Reshaping a nanobody against a Tardiphaga DUF1488 protein

The starting design is a 114-residue nanobody with no settled position on its target, a DUF1488 domain-containing protein from an unclassified Tardiphaga. All structures here are computed, and every effect on binding is a prediction drawn from them, not a measurement.

Target sequence: MWKWTIKFDKAFEIPTYRVKANGLIVGTIRKLGTEWSWEVAFPGQTMPDECRGTRPTRDECQEAIRETVQALTKGMSRDEAIGMIVSGIYLT

Starting nanobody: QVQLVESGGGLVQVGGSLRLSCVVSGSFFSAGEVGWYRQAPGKRREMVADIDSIGLKDYAGSVKGRFTISRDNAKKTSYLQMNNVKPEDTGVYYCRLDILDEYWGQGTQVTVSS

Co-folded model of the target and the binder:
């Protein structure tokens, strides 16, 4: 099972957090006023609307990213999942 | 098929400087987190520094302000610049690449002498 962690990105004015599956950054959380935005994005790929959204809390955004990445990688080996996430190739 | 090779270790005088390199062969270096760890005889391997794929760095308190981690994705290489070294910096230094799996080099010895 992947180990899910979150890391504060101090480079940004608005509070920004990177969500990691082990050492691989797979998503981003930002505070937008009273809500939190979340996004899963793979390089070179136009992601469907289900890969982003908002939630009332940061923890809920982390859960949304985890569920989204798990859904996108369902049935893949670890090597296949790495290839999809890193290479930006998305096969429907 | 990912291989990590550390180099640049050796003997260094207290207060001196040394730069370690970690060359990574194989795919996906740019997406992974790179870390440097060290192990002195009879002690556990401990984190020294890490740098993620977007350049965010973290350091052990004992080396902050003296050591600098960096990476060059084009060369698939990470560097650990060690300045103002102390006797307690003596040990074997290991490079780690973490993606969805964890990969380690075989280590390079650093010995700080008075």
């Amino acid at each position: 099972m992947w180990k899910w962690t979150i890391k504060f990105d101090k480079a940004f004015e608005i509070p920004t957090y990177r969500v990691k599956a082990n050492g691989l950054i797979v998503g981003t959380i930002r505070k937008l006023g009273t809500e939190w935005s979340w996004e899963v994005a793979f390089p070179g790929q136009t992601m469907p609307d289900e890969c982003r959204g908002t939630r009332p809390t940061r923890d809920e955004c982390q859960e949304a990213i985890r569920e989204t990445v798990q859904a996108l990688t369902k049935g893949m080996s670890r090597d296949e999942a790495i290839g999809m996430i890193v290479s930006g190739i998305y096969l429907t | 098929q990912v291989q990590l090779v550390e180099s640049g270790g050796g003997l260094v005088q207290v207060g001196g400087s040394l730069r370690l390199s970690c060359v990574v062969s194989g795919s996906f270096f740019s997406a992974g987190e790179v870390g440097w760890y060290r192990q002195a005889p009879g002690k556990r391997r401990e984190m020294v520094a890490d740098i993620d794929s977007i350049g965010l760095k973290d350091y052990a308190g004992s080396v902050k302000g003296r050591f600098t981690i960096s990476r060059d994705n084009a060369k698939k290489t990470s560097y650990l610049q060690m300045n103002n070294v102390k006797p307690e910096d003596t040990g074997v230094y290991y490079c780690r690449l973490d993606i969805l799996d964890e990969y380690w080099g075989q280590g390079t010895q650093v010995t700080v002498s008075s």

Numbering runs sequentially along each chain rather than by an antibody scheme. Every replacement is in the nanobody, and each step is compared with the current lead, the best design so far.

1. What does G32D+E33D do to CDR1? With the starting design unplaced, neither Gly32 nor Glu33 has a known partner. The pair is predicted to impair binding. It adds a negative charge and shortens an existing one, but no reliable pose emerges to show why that hurts.

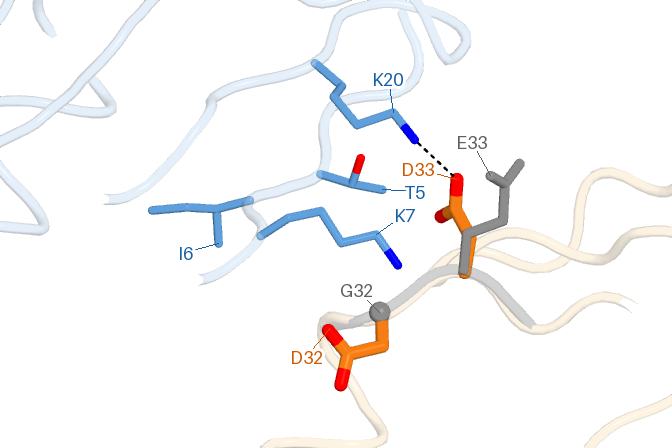
G32D+E33D near target Thr5, Ile6, Lys7 and Lys20, with the old binder laid onto the new pose; old side chains are gray, new ones orange and target residues blue. In every panel, a dashed line is a polar contact in that particular model; only those that persist from model to model count as bonds in the text.

2. How does L100N, a polar replacement in CDR3, fare? Leu100 has no contacts that can be trusted. Predicted affinity is lower. The nanobody remains unplaced, so the cost of trading a hydrophobic side chain for an amide cannot be traced to any target residue.

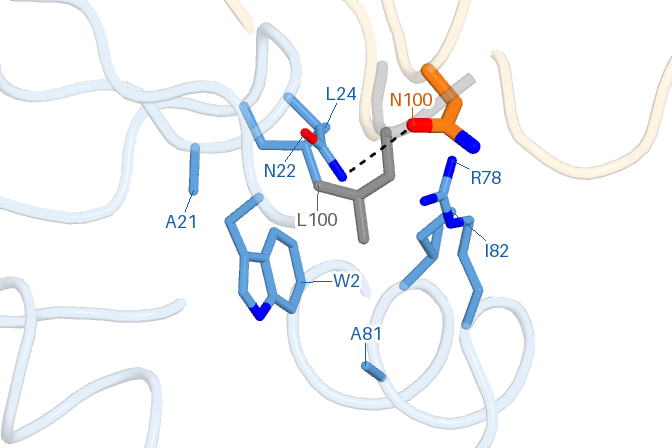
L100N with target residues including Trp2, Asn22, Leu24 and Arg78.

3. What about L100N+D101N, which also removes the neighbouring charge? Like Leu100, Asp101 has no established partner. The modelled interaction gets weaker and the pose stays uncertain. Neutralizing position 101 does not rescue Asn100.

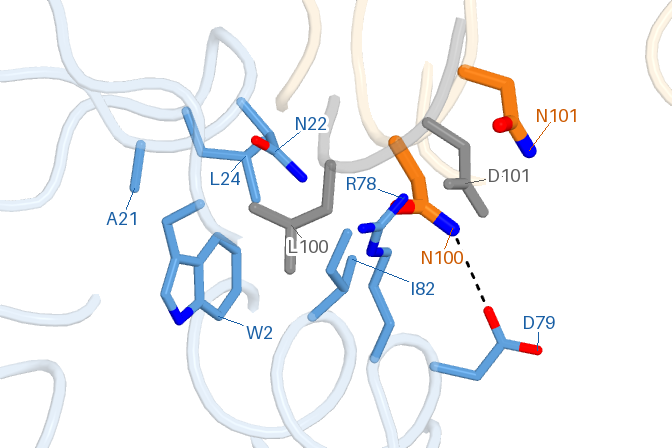
L100N+D101N with target residues including Asn22, Arg78, Asp79 and Ile82.

4. How does CDR3 take a positive charge through I99R? What Ile99 touches in the starting design is unclear. The predicted effect is negative. Arginine is long and costly to bury, but without a dependable pose that explanation is only a guess.

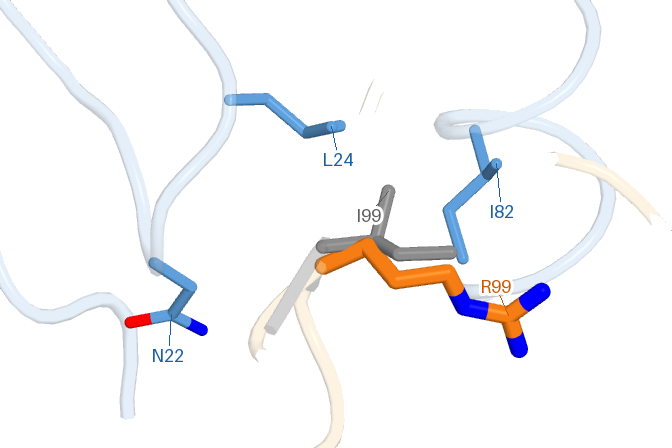
I99R with target Asn22, Leu24 and Ile82.

5. What happens when L56Y+I99S alters CDR2 and CDR3 together? Neither Leu56 nor Ile99 can be assigned contacts. The combination is predicted to diminish binding. Both positions gain a hydroxyl group, yet the placement is still unresolved and their separate effects are unknown.

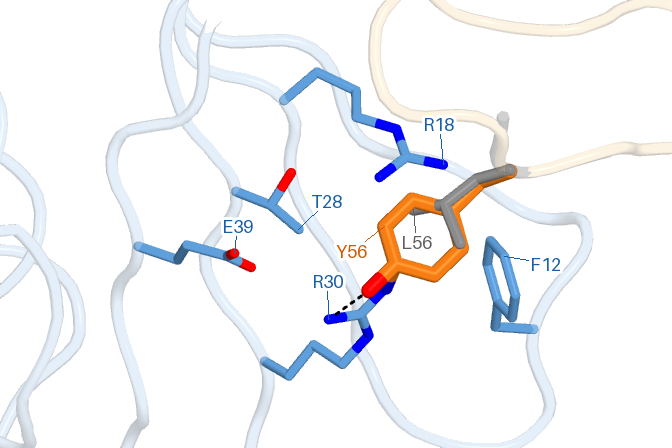
L56Y near target Phe12, Arg18, Thr28, Arg30 and Glu39, with the old binder laid onto the new pose.

6. What comes of E33H in CDR1? Glu33 has no reliable partner in the current lead. Predicted affinity falls. Histidine gives up the negative charge, which may matter, though no trustworthy contacts are available to confirm it.

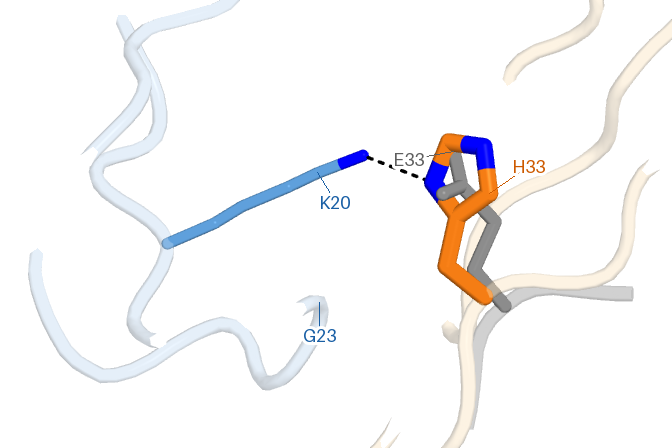
E33H with target Lys20 and Gly23.

7. How does I54K+I99L compare? The contacts of Ile54 in CDR2 and Ile99 in CDR3 are undetermined. Predicted binding is essentially unchanged, and the starting design remains the current lead. As the nanobody is still unplaced, this says little about what either position tolerates.

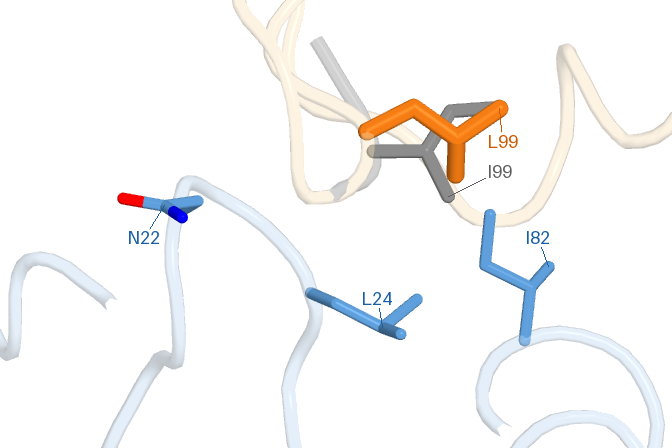
I99L with target Asn22, Leu24 and Ile82.

8. What does K57F+L100G bring? Neither Lys57 in CDR2 nor Leu100 in CDR3 has a defined partner. The pair is predicted to improve binding, and both replacements enter the current lead. A credible pose now appears: Phe57 grazes target Lys7, while the Gly100 backbone hydrogen-bonds to target Asn22 and Arg78. Glycine may let the loop approach closely, and losing Lys57 may ease repulsion near Lys7, but the credit cannot be divided.

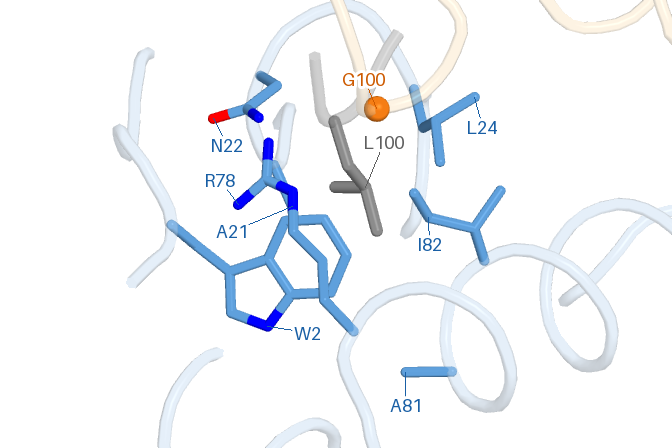
L100G with target residues including Ala21, Asn22, Leu24 and Arg78.

9. What follows when E33F+D101L exchanges acids for hydrophobic side chains? Glu33 forms a salt bridge with target Lys20 and rests on Gly23. Asp101 pairs with target Arg78, though it lies near the like-charged Asp79. The modelled interaction gets much weaker, and the pose is no longer dependable. Neither new side chain can form a salt bridge, a likely cause, although either could be the main culprit.

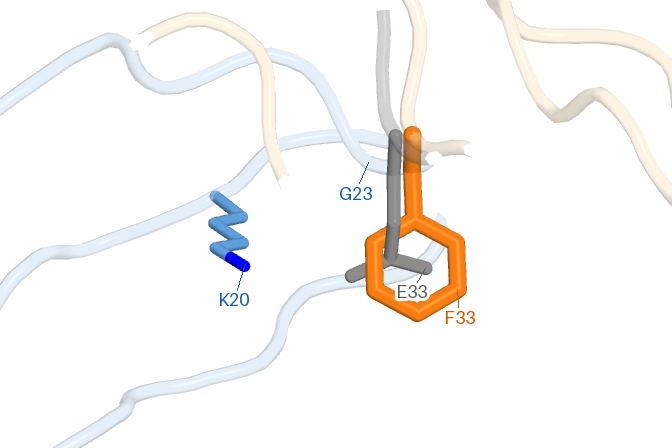
E33F with target Lys20 and Gly23.

10. Does the single methyl group removed by I99V matter? Ile99 only brushes target Leu24 and Ile82. The predicted effect is negative, and the nanobody loses its clear placement. Such light contacts do not readily explain the result.

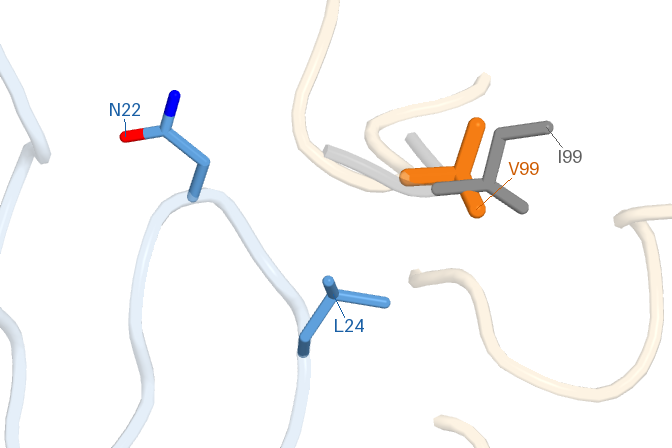
I99V with target Asn22 and Leu24.

11. What does D98A do in CDR3? Asp98 lies against the target's Asn22–Gly23 loop and hydrogen-bonds to the Gly23 backbone. The replacement is predicted to boost binding greatly and joins the current lead. Ala98 hardly meets that loop, but Ile99 now packs against target Leu24, and Gly100 makes a backbone-to-backbone hydrogen bond with Asn22. Removing a charge that is costly to bury may let CDR3 seat better. That apparently outweighs the loss of Ala31's packing on target Val86, and of the Asp50 salt bridge and Leu56 backbone hydrogen bond to target Lys7.

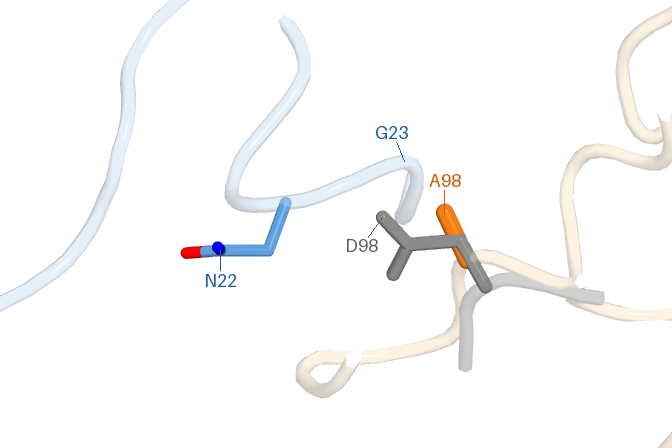
D98A with target Asn22 and Gly23.

12. How does CDR2 respond to the smaller residues of I54G+D58S? Ile54 sits on target Arg18 and Ile25, and Asp58 forms a salt bridge with target Lys7. Predicted affinity is far lower. Gly54 scarcely reaches those strand residues, and Ser58 holds Lys7 with only a hydrogen bond. The nanobody's Asp52 trades packing on target Lys20 for packing and a salt bridge with Arg18, and Ala31 regains target Val86. These gains seem too small to repay the lost hydrophobic cover and charge pairing.

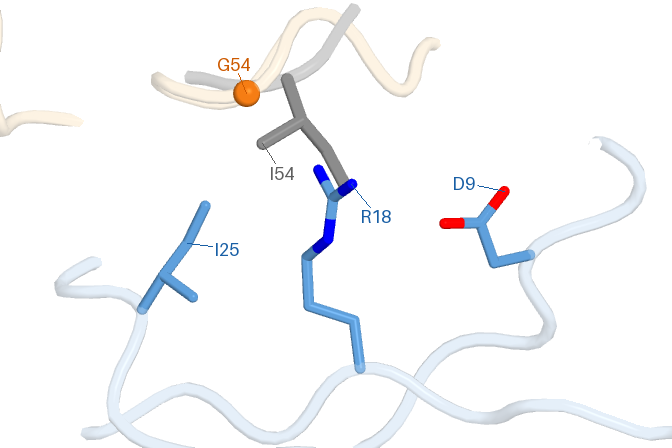
I54G with target Asp9, Arg18 and Ile25.

13. What is the effect of S53V in CDR2? Ser53 makes only glancing contact with target Ile25. Valine is predicted to impair binding severely, leaving no reliable pose. A hydrophobic neighbour might seem to suit it, but this position may need a small side chain to preserve the loop's shape.

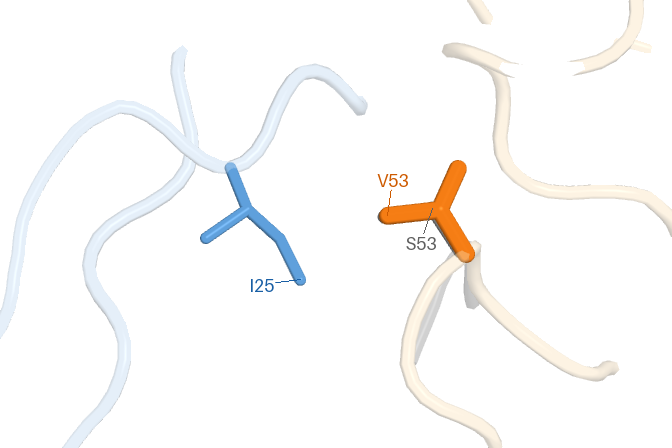
S53V with target Ile25.

14. What about E33D+S53W? Glu33 pairs with target Lys20 and lies on Gly23, while Ser53 skims target Ile25. The predicted effect is strongly negative, and the placement becomes uncertain. The shorter aspartate may reach Lys20 poorly, and tryptophan may crowd a position where valine also fares badly. Their shares cannot be separated.

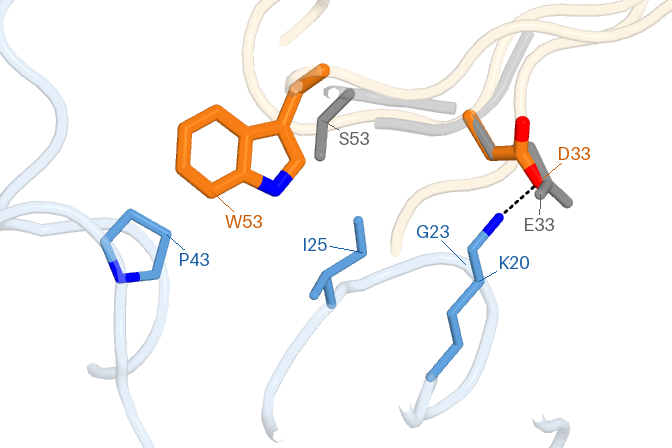
E33D+S53W with target Lys20, Gly23, Ile25 and Pro43.

15. What happens with the larger side chains of A31R+G100L? Ala31 in CDR1 lightly touches target Gly23, Leu24, Val86 and Ile89, and the Gly100 backbone bonds to target Asn22 and Arg78. The modelled interaction weakens sharply. Yet Arg31 packs on target Pro43 and Val86 and hydrogen-bonds to the Val86 backbone. Leu100 keeps the backbone bonds and nestles among target Trp2, Ala21, Leu24, Ala81, Ile82 and Ile85, while the nanobody's Phe28 trades target Tyr90 for Ile82. These plentiful contacts do not explain the loss; crowding or burial of the arginine's charge is possible.

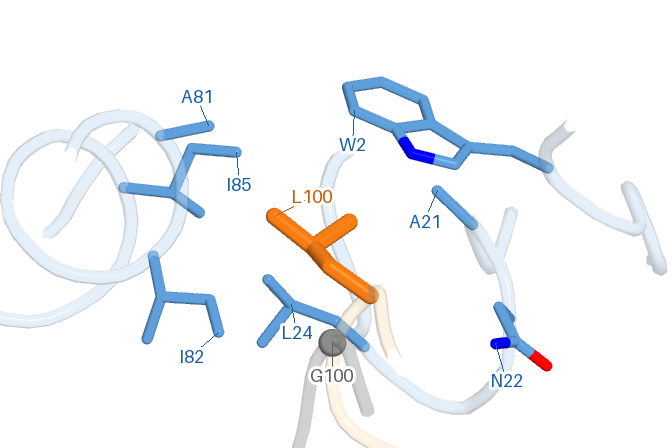
G100L with target Trp2, Ala21, Asn22, Leu24, Ala81, Ile82 and Ile85.

16. How much does charge count in D52N, which keeps nearly the same shape? Asp52 in CDR2 packs against target Lys20 and Ile25 and forms a salt bridge with Lys20. Predicted affinity drops steeply, and no dependable pose remains. Since asparagine is similar in size but neutral, the salt bridge is probably what matters.

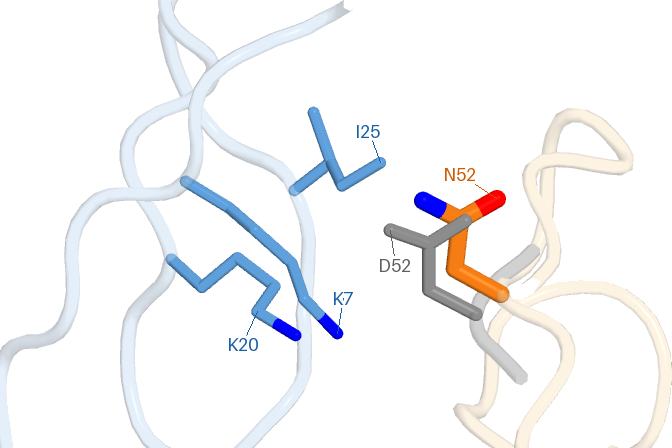
D52N with target Lys7, Lys20 and Ile25.

17. What does I99V+D101Q do to CDR3? Ile99 rests on target Leu24, and Asp101 pairs with target Arg78 while sitting close to Asp79. The modelled interaction gets stronger, and both replacements pass into the current lead. Val99 keeps the Leu24 contact and adds a backbone-to-backbone hydrogen bond with target Asn22. Gln101 packs on target Arg78 and Ile82 and hydrogen-bonds to Asp79, and the nanobody's Phe28 gains Ile82. Turning repulsion into a hydrogen bond plausibly repays the lost salt bridge. I99V alone is unfavorable in step 10, but that design still has Asp98, so neither replacement can claim the gain here.

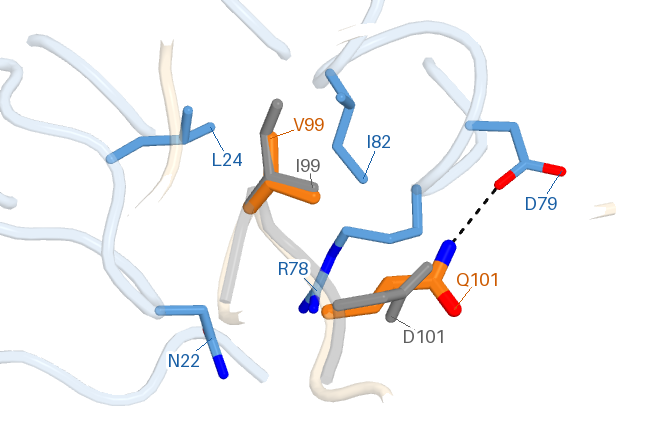
I99V+D101Q with target Asn22, Leu24, Arg78, Asp79 and Ile82.

18. What results when D52S+L56D relocates a negative charge within CDR2? Asp52 forms a salt bridge with target Lys20 and contacts Ile25, while Leu56 lies across target Lys7 and Asp9. The pair is predicted to diminish binding greatly, and the pose becomes unreliable. Losing the Lys20 pairing fits step 16, and Asp56 may also be repelled by target Asp9.

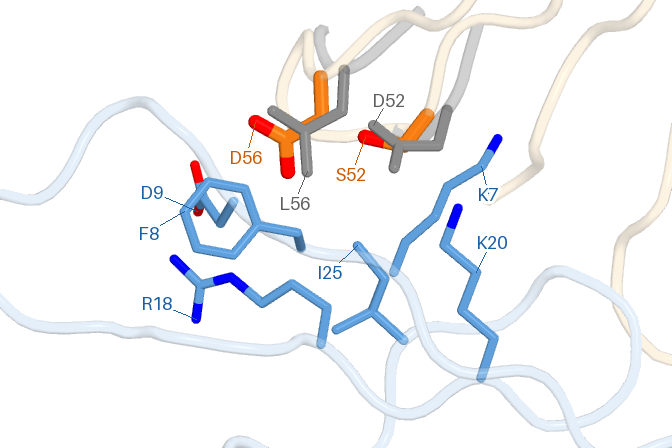
D52S+L56D with target Lys7, Phe8, Asp9, Arg18, Lys20 and Ile25.

19. How does the modest enlargement of A31T fare? Ala31 is in light contact with target Gly23, Leu24, Val86 and Ile89. Predicted affinity is lower. Thr31 still grazes Gly23, Leu24 and Val86 but not Ile89, and the nanobody's Phe28 loses its packing on target Ile82. The branched side chain may nudge CDR1 out of place, consistent with the poor result of the Arg31 design.

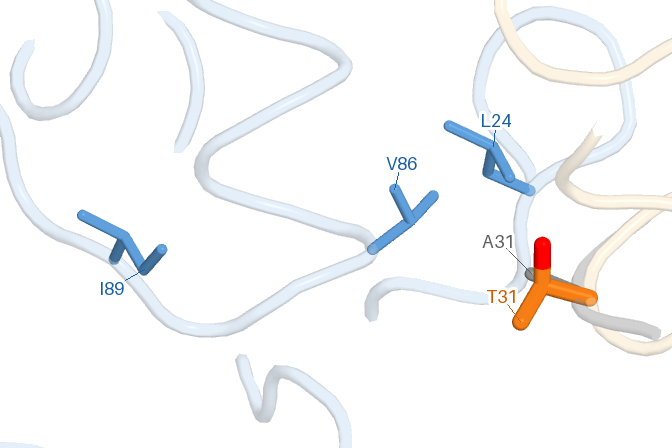
A31T with target Leu24, Val86 and Ile89.

The best design overall is that of step 17, carrying K57F+D98A+I99V+L100G+D101Q. Its predicted binding is far stronger than that of the starting design, and its interface is modelled with confidence.

Final nanobody: QVQLVESGGGLVQVGGSLRLSCVVSGSFFSAGEVGWYRQAPGKRREMVADIDSIGLFDYAGSVKGRFTISRDNAKKTSYLQMNNVKPEDTGVYYCRLAVGQEYWGQGTQVTVSS

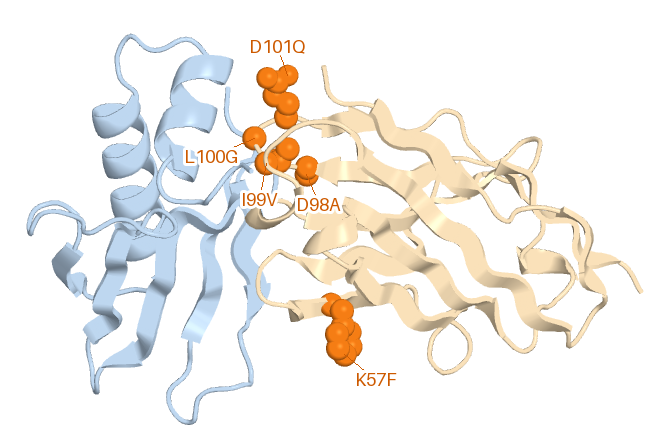
The whole final complex, with the target pale blue, the binder pale orange and side chains that differ from the start as orange spheres.

What does this target want from a binder? Along its strands, the predictions favor acids facing lysines: nanobody Glu33 and Asp52 against target Lys20, and Asp58 against target Lys7. The evidence is clearest for Asp52. Hydrophobic side chains accompany them, with Ile54 on target Arg18 and Ile25 and Leu56 on target Lys7 and Asp9, while Phe57 bonds to Lys7 through its backbone.

At the target's Asn22–Gly23 loop, the predictions favor a compact, uncharged CDR3, with Ala98 followed by Val99 and Gly100, whose backbones bond to Asn22. On the helical side, the best design sets neutral, polar Gln101 by target Arg78 and Asp79, and aromatic Phe28 on target Ile82, Val86 and Leu91, though Phe28 itself is never varied.

The predictions argue against removing the acids that face Lys20, keeping aspartate at 98, or enlarging the nanobody's Ala31 or Ser53. They also show that added contacts can accompany weaker predicted binding, so a replacement is best judged by how the whole interface responds.